The target is triose-phosphate isomerase from Bacillota: MAEKRVIKPPFFEIGPKSYLYGDDILELAMAADKASEKYGVNIIFTTPVVDIRRVKENTKNIFVFAPHMDPIPVGRGLADILPESLVAAGAEGVMLNHCEKPLTFEVLEKTIERANEVGLTTIVCADSLADAAKIATLNPDIIVAEPSELIGTGVSVGKEYVEAATRSVKDVNEDILVLTAAGIANGDDVYNTIIAGADATGSSSGVAKAKDRAAMVDEMISAVRRAWDERNK

The starting design is a 74-residue minibinder: MTLKHQIYVLQVDIDWLSIMIAAARREIQKLKKAGLPGSKQARRVVALVAELRARQQAVGRELDAVKAEYEASQ

Structure prediction before any mutation:
């Protein structure tokens, strides 16, 4: 049995959602893999389910995560995503409770249990810091704190958000890693988030919609490295 | 979830709402200084502040109730 890798700060999450498909997913994953090696920064690549095996077989540094799974046993489940099938495809973790695919607290708890049973690292999304504090009691590996209330409002928060998100989770369980991703559009936003105290940040449309996706990945991962080195000087 | 943890979660909610309200008020000031106090964006952010304050007041009432329940249980 291969050793399970543990994600350590600093790290960056890339989530192409359905902005890309086919060869564009693999191309982005390979750019991320190259940037991860170049800068020594861990990258979670939240990979469309159908692309997980192909991405895993063609990369070596990035952490290949599934974008969702269902808390079902082997058996029925025609259109469901079986945890065992994700592991078999090469997934190392799973993203849960994204705002586009929300789970009730009860379902989330069961799904985290299933992820733990099969050895998947859990990254769980919280739409508010109160939700992050609740979810922390379920002991996921990583919590994403993204304030959905401000999305699309033109209102931004800064360092205070990173500090509040970190405290809300780590006061419940200090071992949970906190990713904050409020308004990440470029390397400067990444730098500012990491220097403010985040374990990680991430991007979806900022990377997927970039004119030159590989260049944007390089810019953002370089910023993670710079901010982390400055913070730990 | 214990009453003590519920109090913590409600306090996190209140504190986060305060951060958002402060950020929204900063955006209103920015728009005012840019000569846009009656713009569509300014009206949207003013409405957001009102909504966030109402939510914070509601959470505050819930927090008071849970604190009273917790104190009674001691």
């Amino acid at each position: 049995m291969a050793e399970k890798r543990v994600i350590k700060p600093p790290f960056f999450e890339i989530g192409p959602k359905s902005y890309l498909y086919g060869d564009d997913i693999l191309e982005l994953a390979m750019a991320a893999d190259k940037a991860s090696e170049k800068y020594g920064v861990n990258i979670i690549f939240t990979t469309p389910v159908v692309d997980i095996r192909r991405v895993k077989e063609n990369t070596k540094n990035i952490f290949v995560f599934a974008p969702h799974m269902d808390p079902i046993p082997v058996g029925r489940g025609l259109a469901d995503i079986l945890p065992e099938s994700l592991v078999a495809a090469g997934a190392e973790g799973v993203m849960l409770n994204h705002c586009e695919k929300p789970l009730t607290f009860e379902v989330l708890e069961k799904t985290i249990e299933r992820a733990n049973e099969v050895g998947l690292t859990t990254i769980v999304c919280a739409d508010s810091l109160a939700d992050a504090a609740k979810i922390a009691t379920l002991n996921p590996d990583i919590i994403v704190a993204e304030p959905s209330e401000l999305i699309g409002t033109g209102v931004s928060v800064g360092k205070e958000y990173v500090e509040a998100a970190t405290r809300s989770v780590k006061d419940v369980n200090e071992d949970i890693l906190v990713l904050t991703a409020a308004g990440i559009a470029n390397g400067d936003d990444v730098y500012n988030t990491i220097i403010a105290g985040a374990d990680a940040t991430g991007s979806s449309s900022g990377v997927a919609k970039a004119k030159d996706r590989a260049a944007m990945v390089d810019e953002m991962i370089s910023a993670v490295r710079r901010a982390w080195d400055e913070r730990n000087k | 979830m214990t009453l003590k943890h519920q109090i913590y979660v409600l306090q996190v909610d209140i504190d986060w709402l305060s951060i958002m309200i402060a950020a929204a008020r900063r955006e209103i000031q920015k728009l005012k200084k840019a000569g846009l106090p009656g713009s569509k964006q300014a009206r949207r952010v003013v409405a957001l502040v009102a909504e966030l304050r109402a939510r914070q007041q509601a959470v505050g009432r819930e927090l008071d109730a849970v604190k009273a329940e917790y104190e009674a249980s001691q």

The site combines a helical surface, including L129, A130, A133, R167, S168 and V172, with a neighbouring stretch from P147 to V157 that is mostly loop. The binder's first helix lies across both, while its second meets E149, T153 and V155. Residues numbered above 100 are always the target's, and the rest are the binder's. Every structure and binding effect described here is computed, not measured.

What does Y8Q/D13N/E27N/L48Y do to the starting design?

Result: The variant comes out far behind in the prediction, so the start remains the incumbent, the design to beat. Originally Y8 rests against A133 and V172, D13 against A130, E27 against V155 and L48 against T153. The variant has no reliable placement on the target, and no single substitution can be blamed.

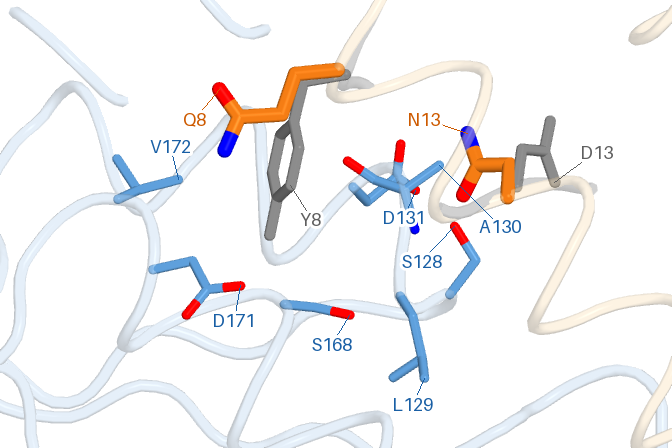
Y8Q and D13N, overlaid on the earlier pose near target A130, S168 and V172, with old side chains gray, new ones orange and target residues blue. Throughout, dashed lines are the polar contacts of just the one model drawn; the discussion ignores those that don't recur across predictions.

How does V12I/I19M/Q41R/R55K fare?

Result: The predicted effect is negative. In the incumbent, V12 sits against L129 and S168, I19 grazes the target, Q41 hydrogen-bonds to the T153 backbone and R55 forms a salt bridge with E149. The substitutions are mostly conservative, yet the variant's pose is too uncertain to show which contacts survive.

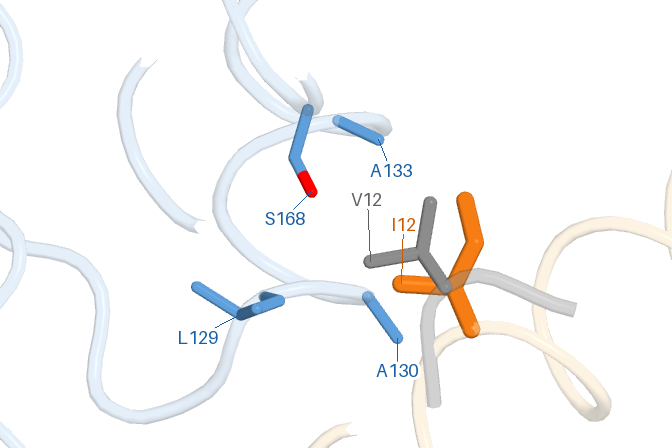
V12I beside target L129, A130, A133 and S168.

What happens with D15E/L48Y?

Result: This pair comes out far ahead in the prediction and becomes the incumbent. D15 has no steady partner, whereas E15 forms a salt bridge with R167, plausibly thanks to its extra methylene. Y48 exchanges leucine's contact with T153 for contacts with E149 and L150, including a hydrogen bond to E149. Either substitution, or both, could supply the gain.

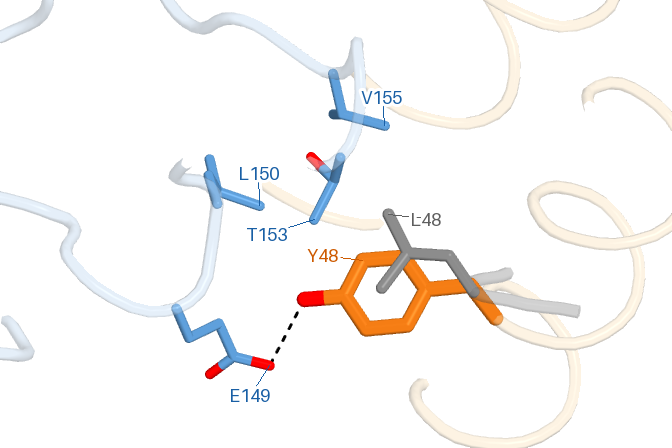
L48Y with target E149, L150, T153 and V155.

Where does V9F/E27D land?

Result: Far behind in the prediction, and it is dropped. The incumbent's V9 nestles among A130, A133 and K134, while E27 meets G154. Phenylalanine may be too bulky for valine's place, but the variant cannot be positioned with confidence, and shortening residue 27 may also matter.

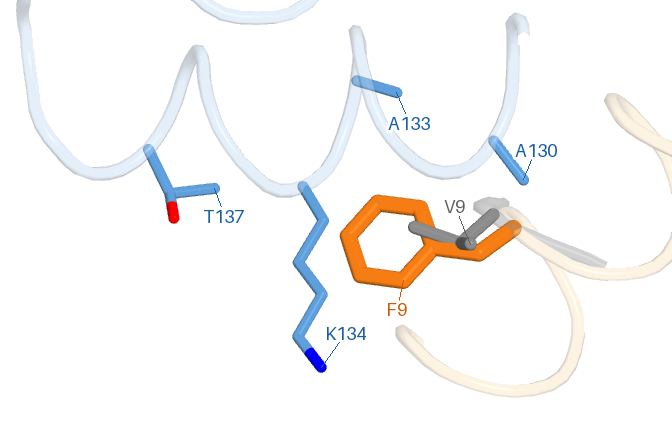
V9F facing target A130, A133, K134 and T137.

What is the effect of Y8F/W16Y/Y48L/E51R?

Result: The predicted effect is positive, and all four substitutions carry forward. F8 gives up tyrosine's hydrogen bonds but stays against A133, D171 and V172. Y16 keeps tryptophan's neighbours, S128, L129, P147 and Y161, and adds hydrogen bonds to E149 and the D127 backbone. The restored L48 returns to T153, and residue 51 has no lasting contact before or after. The new bonds from Y16 are a plausible source of the gain, though this variant does not isolate them.

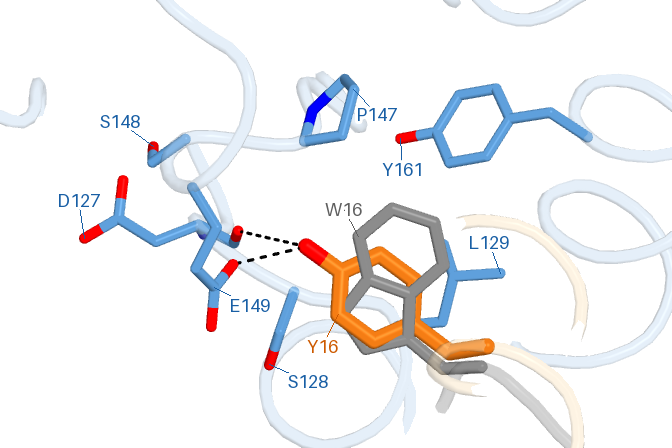
W16Y among target D127, L129, P147, E149 and Y161.

What does E15F do on its own?

Result: It has a large negative predicted effect, so E15 stays. Phenylalanine cannot form the salt bridge to R167, and no dependable pose emerges. The starting design docks without that bridge, so placing a bulky, nonpolar ring here probably carries a cost of its own.

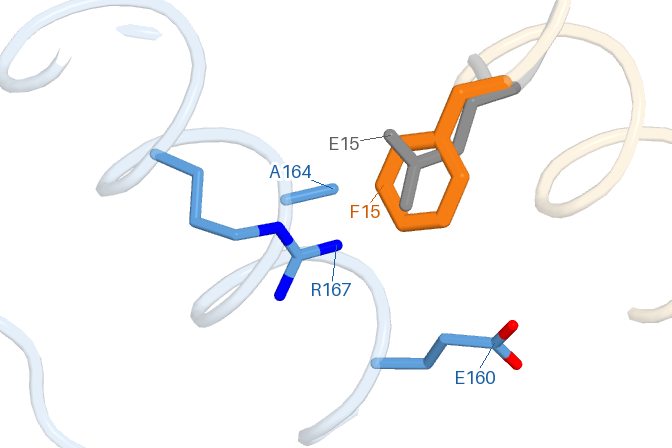
E15F, overlaid on the earlier pose, near target E160, A164 and R167.

And F8E?

Result: The variant falls far behind in the prediction. F8 covers A133, D171 and V172, but E8 finds no stable partner, and the binder's H5, V9 and V12 lose contacts too. A carboxylate is probably a poor match for a patch that combines nonpolar side chains with the acidic D171.

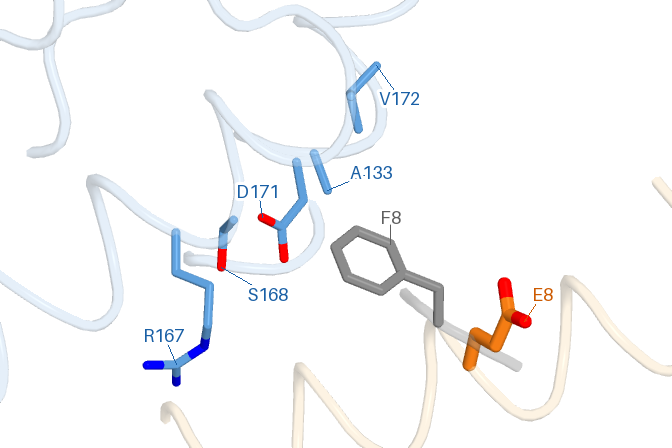
F8E beside target A133, S168, D171 and V172.

How does H5Q compare with the incumbent?

Result: It comes out ahead in the prediction and is kept. H5 leans on T137, whereas Q5 only brushes it. The gain belongs to this substitution alone, but the contacts do not explain it.

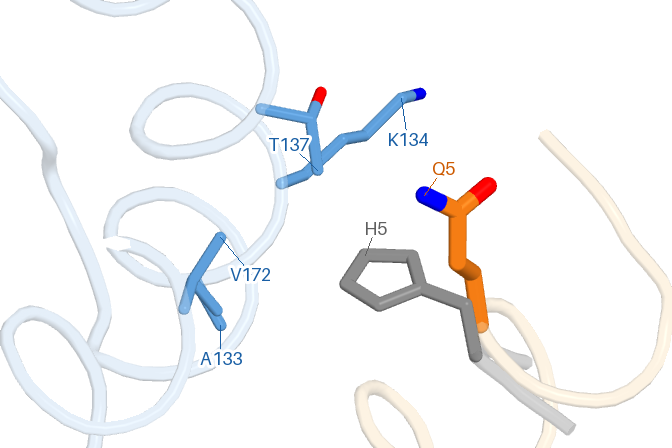
H5Q near target A133, K134, T137 and V172.

What comes of F8Y/D13P/M20Y/Q41E?

Result: The predicted effect is strongly negative, and the incumbent stands. Y8 regains hydrogen bonds to the target backbone but leaves A133, and Y20 extends beyond methionine's contacts to P147, V157 and Y161. E41 loses glutamine's bond to T153, and the binder's Y16 loses its bond to D127. P13 still touches A130, but proline lacks the amide hydrogen a helix relies on, making it one suspect among several.

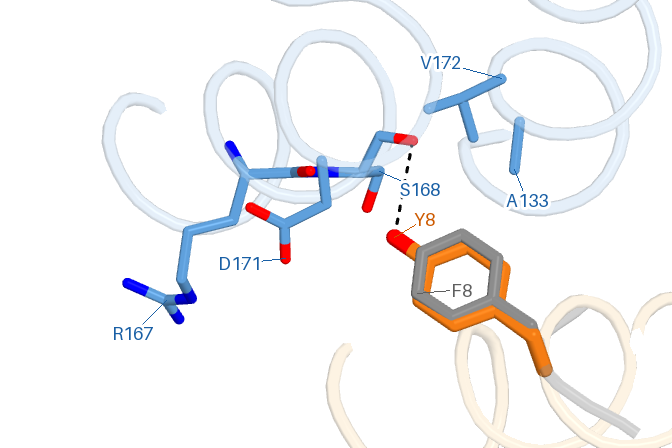
F8Y with target A133, R167, S168, D171 and V172.

What about two serines, V12S/L48S?

Result: They leave the variant far behind in the prediction. V12 fits against L129, A133 and S168, and L48 against T153, while the serine variant has no trustworthy pose. Small polar side chains probably cannot replace that nonpolar packing, though the two positions' shares are unknown.

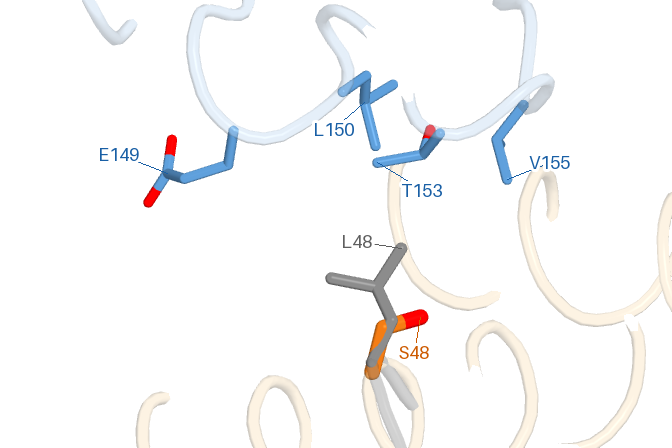
L48S, overlaid on the earlier pose, near target E149, L150, T153 and V155.

How does F8K do?

Result: Its predicted effect is large and negative. K8 forms a salt bridge with D171 but gives up the ring's contacts with A133 and V172, and the binder's V12 loses S168. With either charge faring badly here, the likely need is for a broad nonpolar surface, which a salt bridge does not replace.

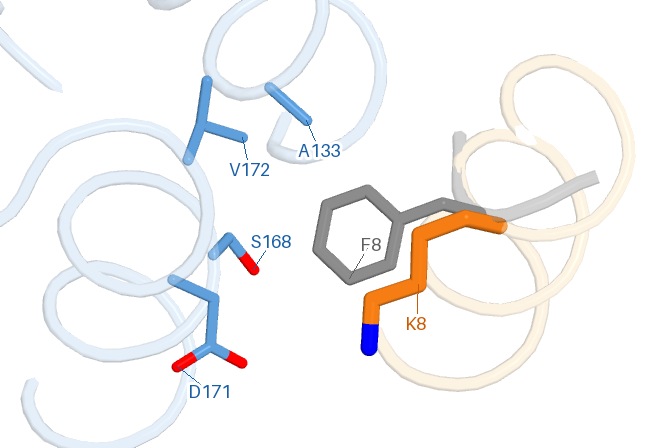
F8K facing target A133, S168, D171 and V172.

What follows from M1S/E15Y/A23Y/E27F?

Result: The variant finishes far behind in the prediction. Y23 reaches further than alanine, hydrogen-bonding to E160 and the G158 backbone, and F27 adds G154 to the existing V155 contact. However, S1 loses methionine's contact with K134, Y15 trades the R167 salt bridge for a hydrogen bond and contact with A164, and Y16 loses its bond to D127. The new contacts apparently do not make up for the lost ones.

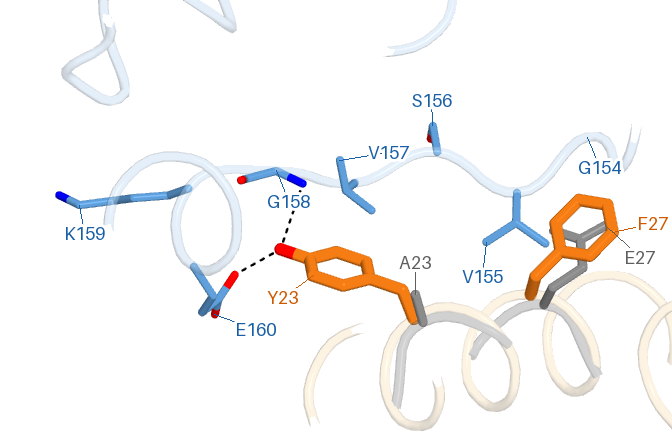
A23Y and E27F along target G154, V155, V157, G158 and E160.

Where does M20L/L52F leave the design?

Result: Ahead in the prediction, making this the new incumbent. M20 touches E149 and L150, and L20 keeps only L150. F52 now reaches both from the second helix, where L52 has no steady contact, and the binder's R44 settles against T153. The two substitutions may work together to cover this patch, but neither is tested alone.

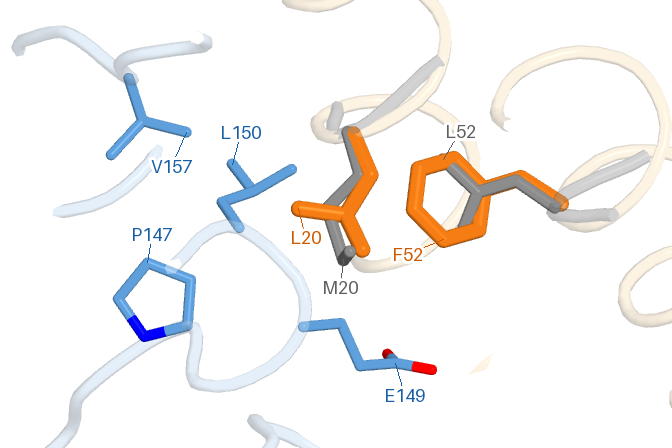
M20L and L52F around target P147, E149, L150 and V157.

What does E15W/R55I bring?

Result: A negative predicted effect, and neither substitution is kept. W15 lies against A164 and R167 in place of glutamate's salt bridge, while I55 loses arginine's bridge to E149 and finds no replacement. This suggests that these charged target residues are better served by opposite charges than by nonpolar bulk.

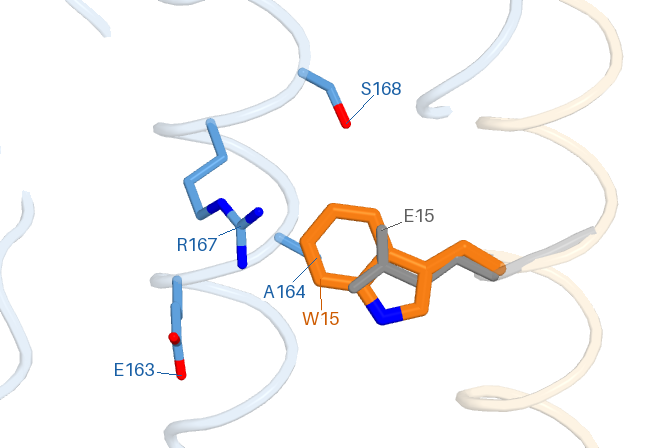
E15W beside target E163, A164, R167 and S168.

How does V12A/D13P/E15K/E27D turn out?

Result: It comes out far behind in the prediction. A12 loses valine's packing, K15 loses the bridge to R167, and D27 leaves V155 to skim S156. P13 touches L129 as well as A130. The whole binder shifts, separating F8 from A133 and Y16 from D127. Reduced packing, a proline in the helix and repulsion between K15 and R167 could all contribute.

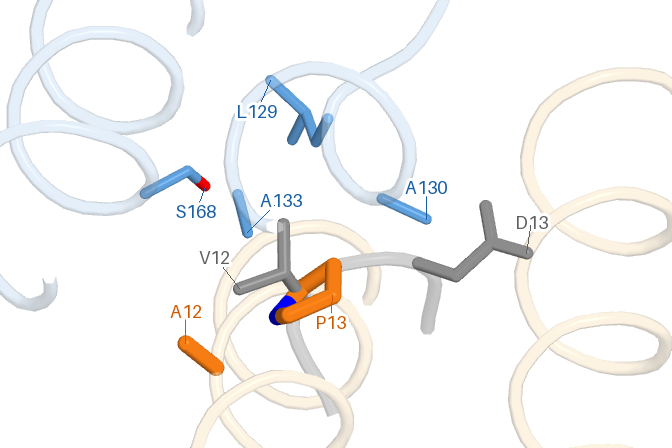
V12A and D13P near target L129, A130, A133 and S168.

The best design overall is the incumbent left by M20L/L52F: MTLKQQIFVLQVDIEYLSILIAAARREIQKLKKAGLPGSKQARRVVALVARFRARQQAVGRELDAVKAEYEASQ

It differs from the start by H5Q/Y8F/D15E/W16Y/M20L/E51R/L52F and comes out far ahead of it in the prediction, with a confidently modelled interface.

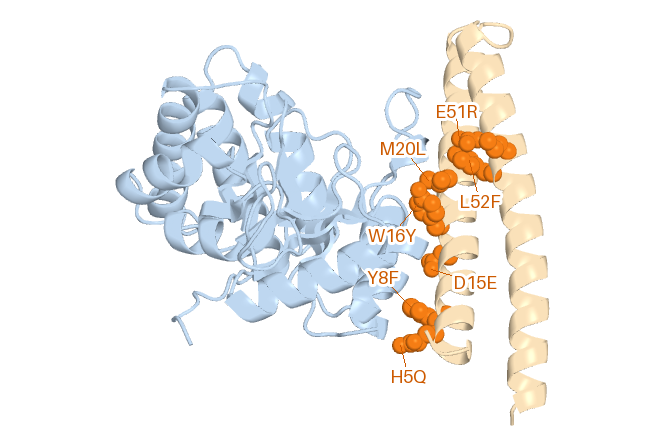
The final complex, with the target pale blue, the binder pale orange and side chains that differ from the start shown as orange spheres.

For this target, the predictions favor a first helix that presents a nonpolar face edged with polar partners. The clearest evidence is for an aromatic ring at binder position 8, against A133 and V172, and glutamate at 15, paired with R167. Combined substitutions also support valines at 9 and 12, close against the helix bearing A133, and tyrosine at 16, which both packs and hydrogen-bonds. Glutamine is preferred to histidine at 5, for no evident structural reason.

Around E149, L150 and T153, the favored arrangement has leucines at 20 and 48, phenylalanine at 52, glutamine at 41 to bond with the loop backbone and arginine at 55 to pair with E149, although none of these is tested alone. The predictions argue against a charge at 8 and a ring at 15. Less directly, they discourage a positive charge at 15, a bulky residue at 9, a smaller one at 12 and proline at 13.